Mutating a nanobody against an MmcQ/YjbR family protein

The target was an MmcQ/YjbR family DNA-binding protein: MDGQELQKIARDHTADLPGTDQERRFDPDWELHKVGGKVFMLMTDMPGRPVVILKADPDDATALREQYADITPGYHMNKRHWITVEAGDTVDGNLVKDLVTDSYRLVVGGLPKSKQPVDPQTYHRHA

The starting binder was a nanobody, numbered sequentially along its chain: AVQLQASGGGFVQPGGSLRLSCAASGFTSSDYLMGWFRQAPGKEREFVSAINLDGGITFYADSVKGRFTISRDNSKNTVYLQMNSLRAEDTATYYCAASYFLFSLKPEHYPYWGQGTQVTVSS

Predicted complex (target, then binder):
Amino acid sequence: MDGQELQKIARDHTADLPGTDQERRFDPDWELHKVGGKVFMLMTDMPGRPVVILKADPDDATALREQYADITPGYHMNKRHWITVEAGDTVDGNLVKDLVTDSYRLVVGGLPKSKQPVDPQTYHRHA
Amino acid sequence: AVQLQASGGGFVQPGGSLRLSCAASGFTSSDYLMGWFRQAPGKEREFVSAINLDGGITFYADSVKGRFTISRDNSKNTVYLQMNSLRAEDTATYYCAASYFLFSLKPEHYPYWGQGTQVTVSS
């Protein structure tokens, strides 16, 4: 999976997640996706490589990096709580969608209940 | 309703083996994560192993790697935990749990829990 396909899949999937909005920053060029005012996904171009940056709990992030060669520590984010998904052979489109949804659940779970657009524990996509 | 049923616990000597089962029902998709947790008296519930049934991807706590094997029966929404080389410190109530996370070590990410099955390792 190439990096532009990676980012397109992540962006398209995020559009279906309730209560999200996006913000584009320039110089450097960053695409931020938020829920309840909090970032759950960032997209940018590491020199020569489009990437998707997502939140994970520290121990879960460590396990994901051990399992997948294309998952590395968070680029320009807290490396304990963020992972970078890179283009390559170990992460496919379905895995990208699952990682995006997991990051979304984590961030929603940190919002006050009155601001949660979904129940972060039981929300899932229909197949 | 989502229901999980754990079974297969028992009494075993150190070095022995047991096989636990967890049957799941009420899910409309095979894209869920099934996890095993354990809790000894006076301790916090801790992660043991998990399998994502859609992809067959497996995870293990460091304390059980090489001794425990998680597997699945694709036709029955059932996972198994083969526990070999059992030690006294493996004595606990074992719980199966299910989540829509791809993977998590954290009990609070699992909304669905089965009843525990007791594993006792003693000489």

All structures and binding effects described here were predicted, and none was measured.

In the first trial, L105I in the binder's CDR3 strengthened predicted binding to the target. Leucine had rested against target D59 and made a backbone hydrogen bond to target D60. Isoleucine kept both contacts and also reached target A63, so its branching may have suited this helical surface better. The whole pose shifted too, bringing binder D31, L53 and I57 into new contacts and costing binder L102 and E108 some old ones, so the benefit need not have been local. L105I was carried forward.

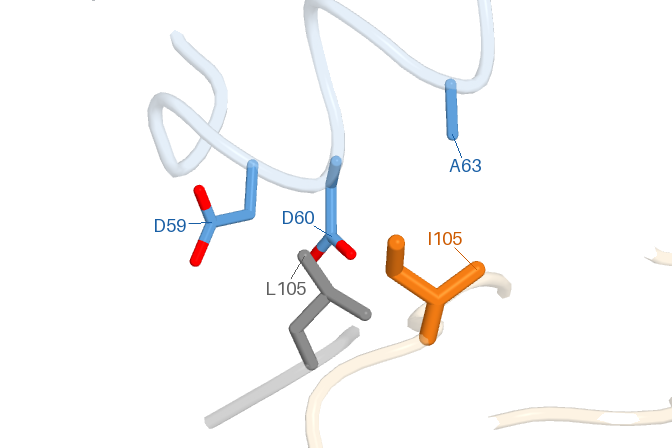
L105I with target D59, D60 and A63, showing the old side chain in gray, the new one in orange and target residues in blue. Here and below, any dashes link polar atoms that lie close in one sampled model; only those that persist from model to model count as bonds in the text.

D54N, in CDR2, rendered the binder more potent than the running best in the prediction. The aspartate had found no lasting partner, whereas asparagine formed a hydrogen bond to target D98. An amide can donate a hydrogen bond to a carboxylate that another carboxylate would repel, which probably explained the gain. The mutation was kept.

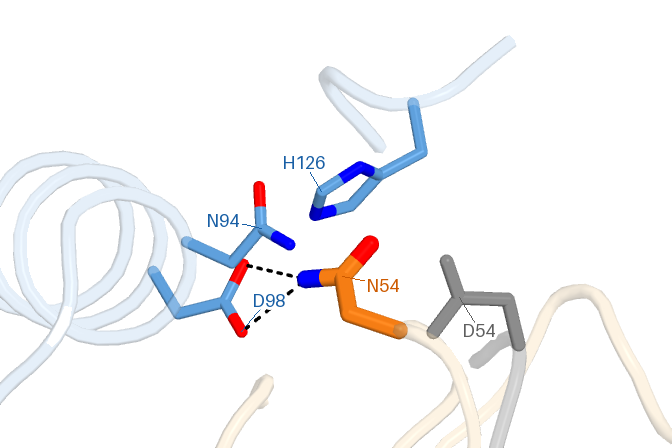
D54N with target N94, D98 and H126.

By the model's reckoning, the I57T variant was a weaker binder than the running best. This CDR2 isoleucine had grazed target Y68 and L95, while the smaller, more polar threonine reached only Y68. Binder D31 also lost its backbone hydrogen bond to target H124. Even light hydrophobic contact seemed useful here, and I57 stayed.

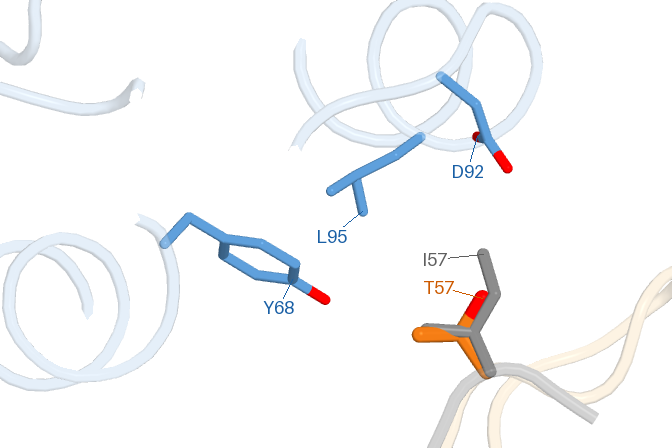
I57T with target Y68, D92 and L95.

The D31N variant, altered in CDR1, was predicted to be a stronger binder than the running best. Position 31 gave up its backbone hydrogen bond to target H124 and lay lightly against target D98. The histidine instead formed a hydrogen bond with binder T28 and packed against binder S29. Removing a negative charge near an acidic surface may have let the loop settle more favorably. D31N joined the running best.

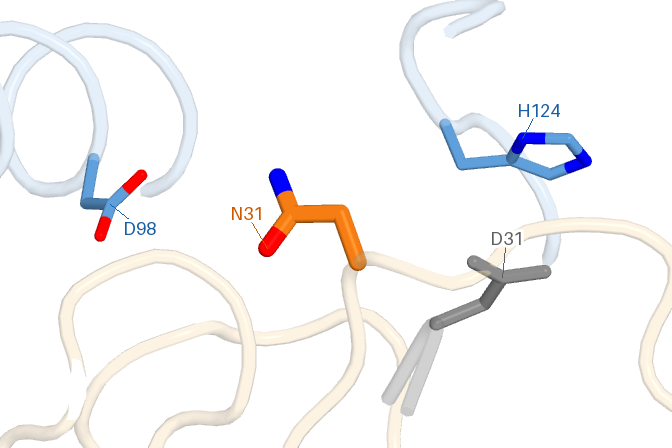
D31N with target D98 and H124.

L53W, in CDR2, weakened computed binding. Neither leucine nor tryptophan held a stable contact with the target. Elsewhere, binder T28 and S29 let go of target H124 and binder N52 lost a hydrogen bond to target D98, although binder F103 gained packing against target D60. The bulky ring may have acted indirectly, by disturbing the neighboring loops. Leucine was retained.

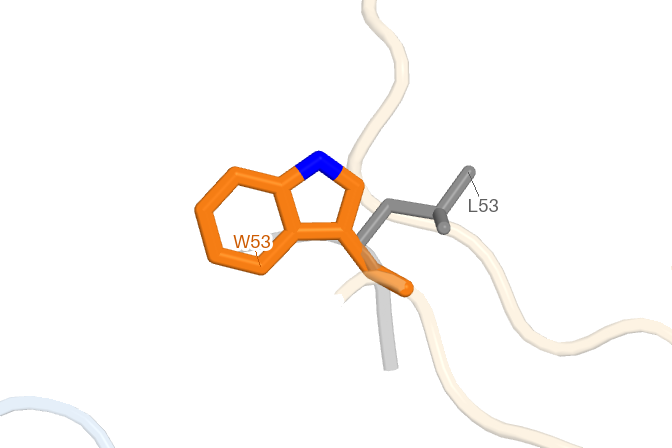
L53W, with no target residue near enough to be drawn.

F59Y, also in CDR2, rendered the binder far less potent than the running best, according to the model. Phenylalanine had brushed target Q67, whereas tyrosine leaned on target A63. Binder L102 and F103 picked up some packing, but F103 left target L64, binder S29 left target H124, and binder N52 lost its bond to target D98. Accommodating one extra hydroxyl apparently rearranged several loops, though these mixed changes did not clearly explain so large a drop. The mutation was discarded.

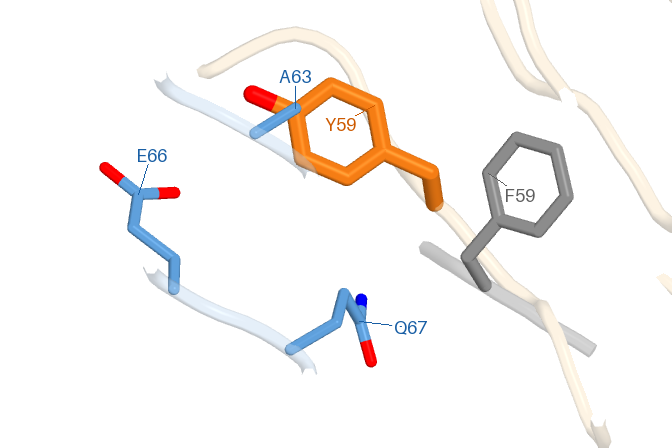
F59Y with target A63, E66 and Q67.

The model judged the F101Q variant a weaker binder than the running best. In CDR3, the phenylalanine ring had lain across target D102, R105 and L106, all on one helix. Glutamine only skimmed target D60, D102 and R105, suggesting that a flexible polar chain could not replace the broad aromatic face. F101 stayed.

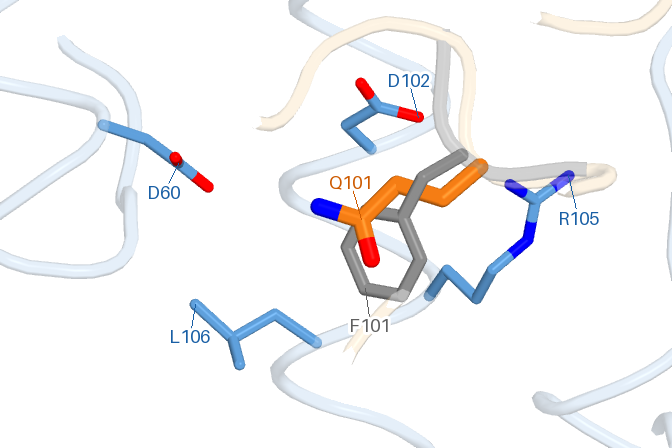
F101Q with target D60, D102, R105 and L106.

The T28L variant was about the same as the running best in predicted binding. This CDR1 threonine had formed a hydrogen bond with target H124, and leucine packed against the same residue instead. A histidine ring can take part in either kind of interaction, and here the two seemed roughly interchangeable. The running best kept T28.

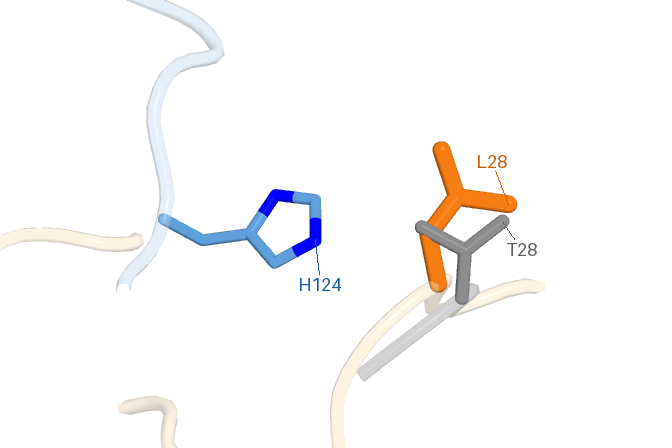
T28L with target H124.

N31K greatly weakened modelled binding. Lysine exchanged the light contact with target D98 for a backbone hydrogen bond to target H124, while binder T28 and S29 lost their hold on that histidine. This resembled the earlier arrangement with aspartate, and no salt bridge to D98 appeared. Since both charges fared worse than asparagine, the position seemed to prefer a neutral amide. N31 remained.

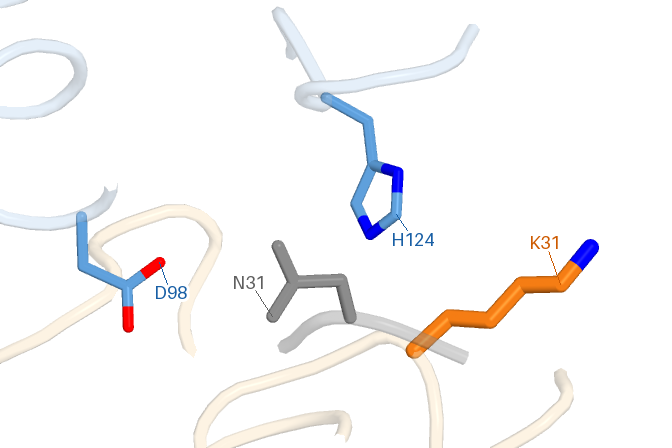
N31K with target D98 and H124.

The next trial combined T58L, L102H and Y112S, which together rendered the binder more potent than the running best in the calculation. Binder L102, in CDR3, had packed against target D98 and made a backbone hydrogen bond to target D102. Histidine preserved both, extended the packing to target T101 and D102, and added hydrogen bonds to target D102 and the backbone of target D98.

Binder position 58 kept its backbone hydrogen bond to target Q67, position 112 lost a faint contact with target T122, and binder N52 lost its bond to target D98. The histidine was the most plausible source of the gain, but no variant separated the three mutations. All were carried forward.

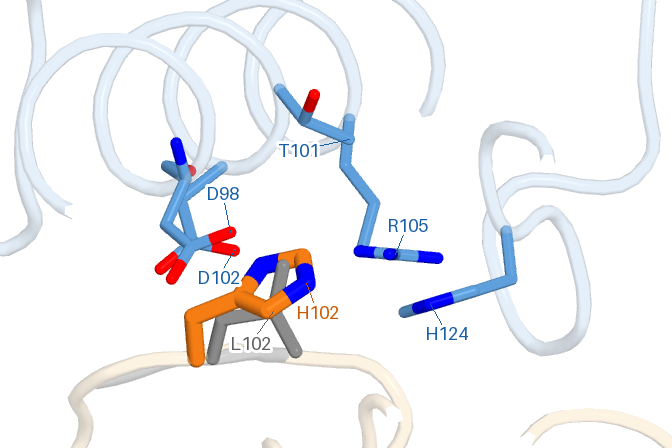
L102H with target D98, T101, D102, R105 and H124.

By the model's estimate, the H102D variant was a much weaker binder than the running best. Aspartate still touched target D98 and kept the backbone bond to target D102, but lost the histidine's additional hydrogen bonds and packing. It also set a negative charge beside both carboxylates, making repulsion a likely contributor. H102 was kept.

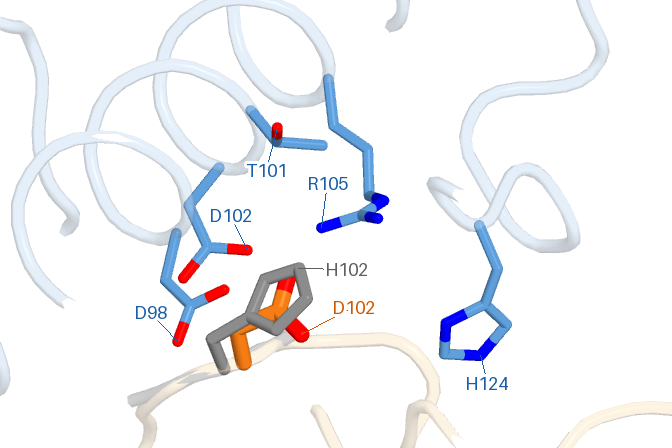
H102D with target D98, T101, D102, R105 and H124.

The F101V variant was computed to be a far weaker binder than the running best. Phenylalanine had sat against target D102 and R105, which valine scarcely reached, and neighboring binder H102 lost its hydrogen bond to the backbone of target D98. Taken with F101Q, this suggested that the position needed the size and flat shape of the ring, and that hydrophobicity alone was insufficient. Valine was not adopted.

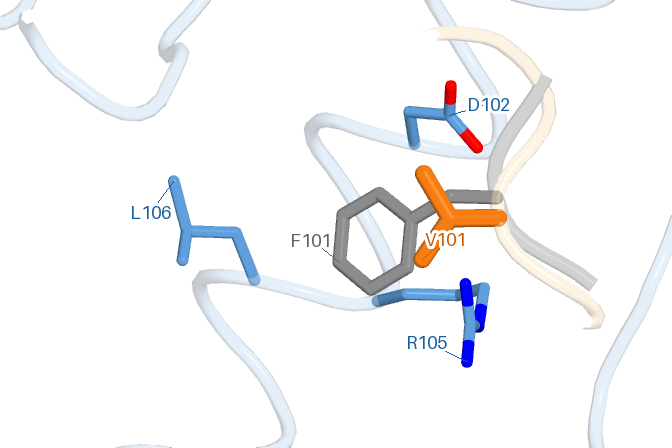
F101V with target D102, R105 and L106.

H102K sharply weakened predicted binding. Lysine formed salt bridges with target D57 and D102 and contacted target D60, but abandoned target D98 and T101. Binder S29 and I105 also lost packing against target H124 and A63, respectively. With both aspartate and lysine faring badly, the shape and hydrogen-bonding geometry of histidine appeared to matter more than charge complementarity alone. The histidine stayed.

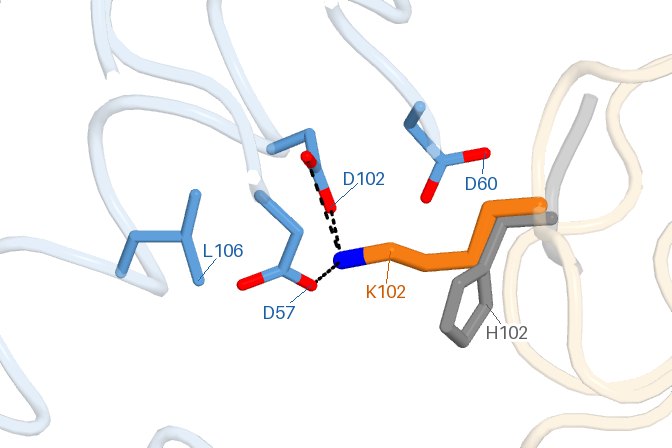
H102K with target D57, D60, D102 and L106, with the old binder laid onto the new pose.

I57N, I105R and P111G, made together, rendered the binder far less potent than the running best in the model. Binder N57 traded packing against target L95 for a hydrogen bond to target Y68. Binder R105 held on to target D60 and A63 but left target D59, forming no salt bridge, and binder G111 lost the proline's glancing contact with target Q121. Reduced packing or a more flexible CDR3 could have been responsible, but the effects could not be separated. None was kept.

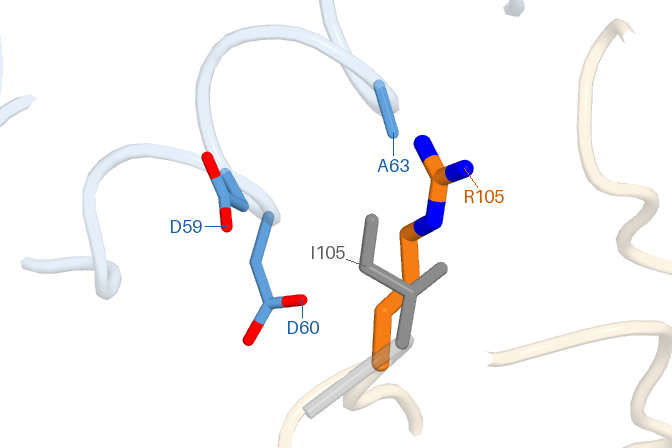
I105R with target D59, D60 and A63.

The model rated the variant combining N31K, F101Q and H109Y a weaker binder than the running best. Binder K31 had no stable partner, and binder Q101 packed against target D102 but no longer target R105. In CDR3, H109 had packed against target D57 and bonded to target D60, while tyrosine moved the hydrogen bond to D57 and also reached target L106. The first two mutations had each been unfavorable alone, so the tyrosine's own effect remained unknown. The combination was set aside.

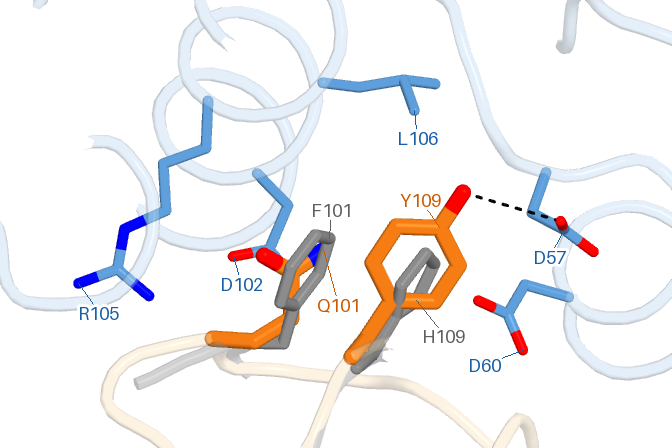
H109Y and F101Q with target D57, D60, D102, R105 and L106.

The best design overall carried D31N, D54N, T58L, L102H, L105I and Y112S. It had a confidently modelled interface and was predicted to bind far better than the start.

Its sequence was: AVQLQASGGGFVQPGGSLRLSCAASGFTSSNYLMGWFRQAPGKEREFVSAINLNGGILFYADSVKGRFTISRDNSKNTVYLQMNSLRAEDTATYYCAASYFHFSIKPEHYPSWGQGTQVTVSS

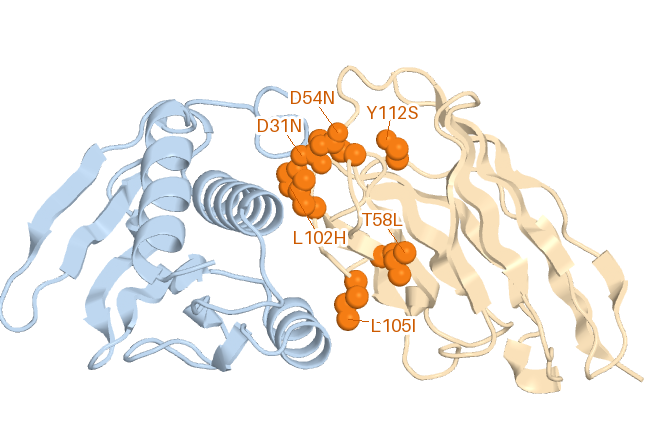
The final complex, with the target in pale blue, the binder in pale orange and side chains that differ from the start as orange spheres.

The predictions favored a binder whose CDR3 met this largely acidic surface with close packing and hydrogen bonds. At its center were an aromatic ring at binder position 101, against target D102 and R105, a histidine at 102, bonded to target D98 and D102, and an isoleucine at 105, against target D59 and A63. Binder Y100, F103, S104, K106 and H109 supplied further contacts, including a salt bridge from K106 to target D59, though none was varied alone. Outside CDR3, the predictions preferred neutral asparagines at binder positions 31 and 54 and a hydrophobic isoleucine at 57.

They argued against aspartate or lysine at binder positions 31 and 102, removal of the ring at 101, threonine at 57, tryptophan at 53 and tyrosine at 59. Despite the target's many carboxylates, every variant that added lysine or arginine was predicted to bind more weakly, and the favored approach was to replace the binder's nearby acids with neutral hydrogen-bond donors while preserving its packing.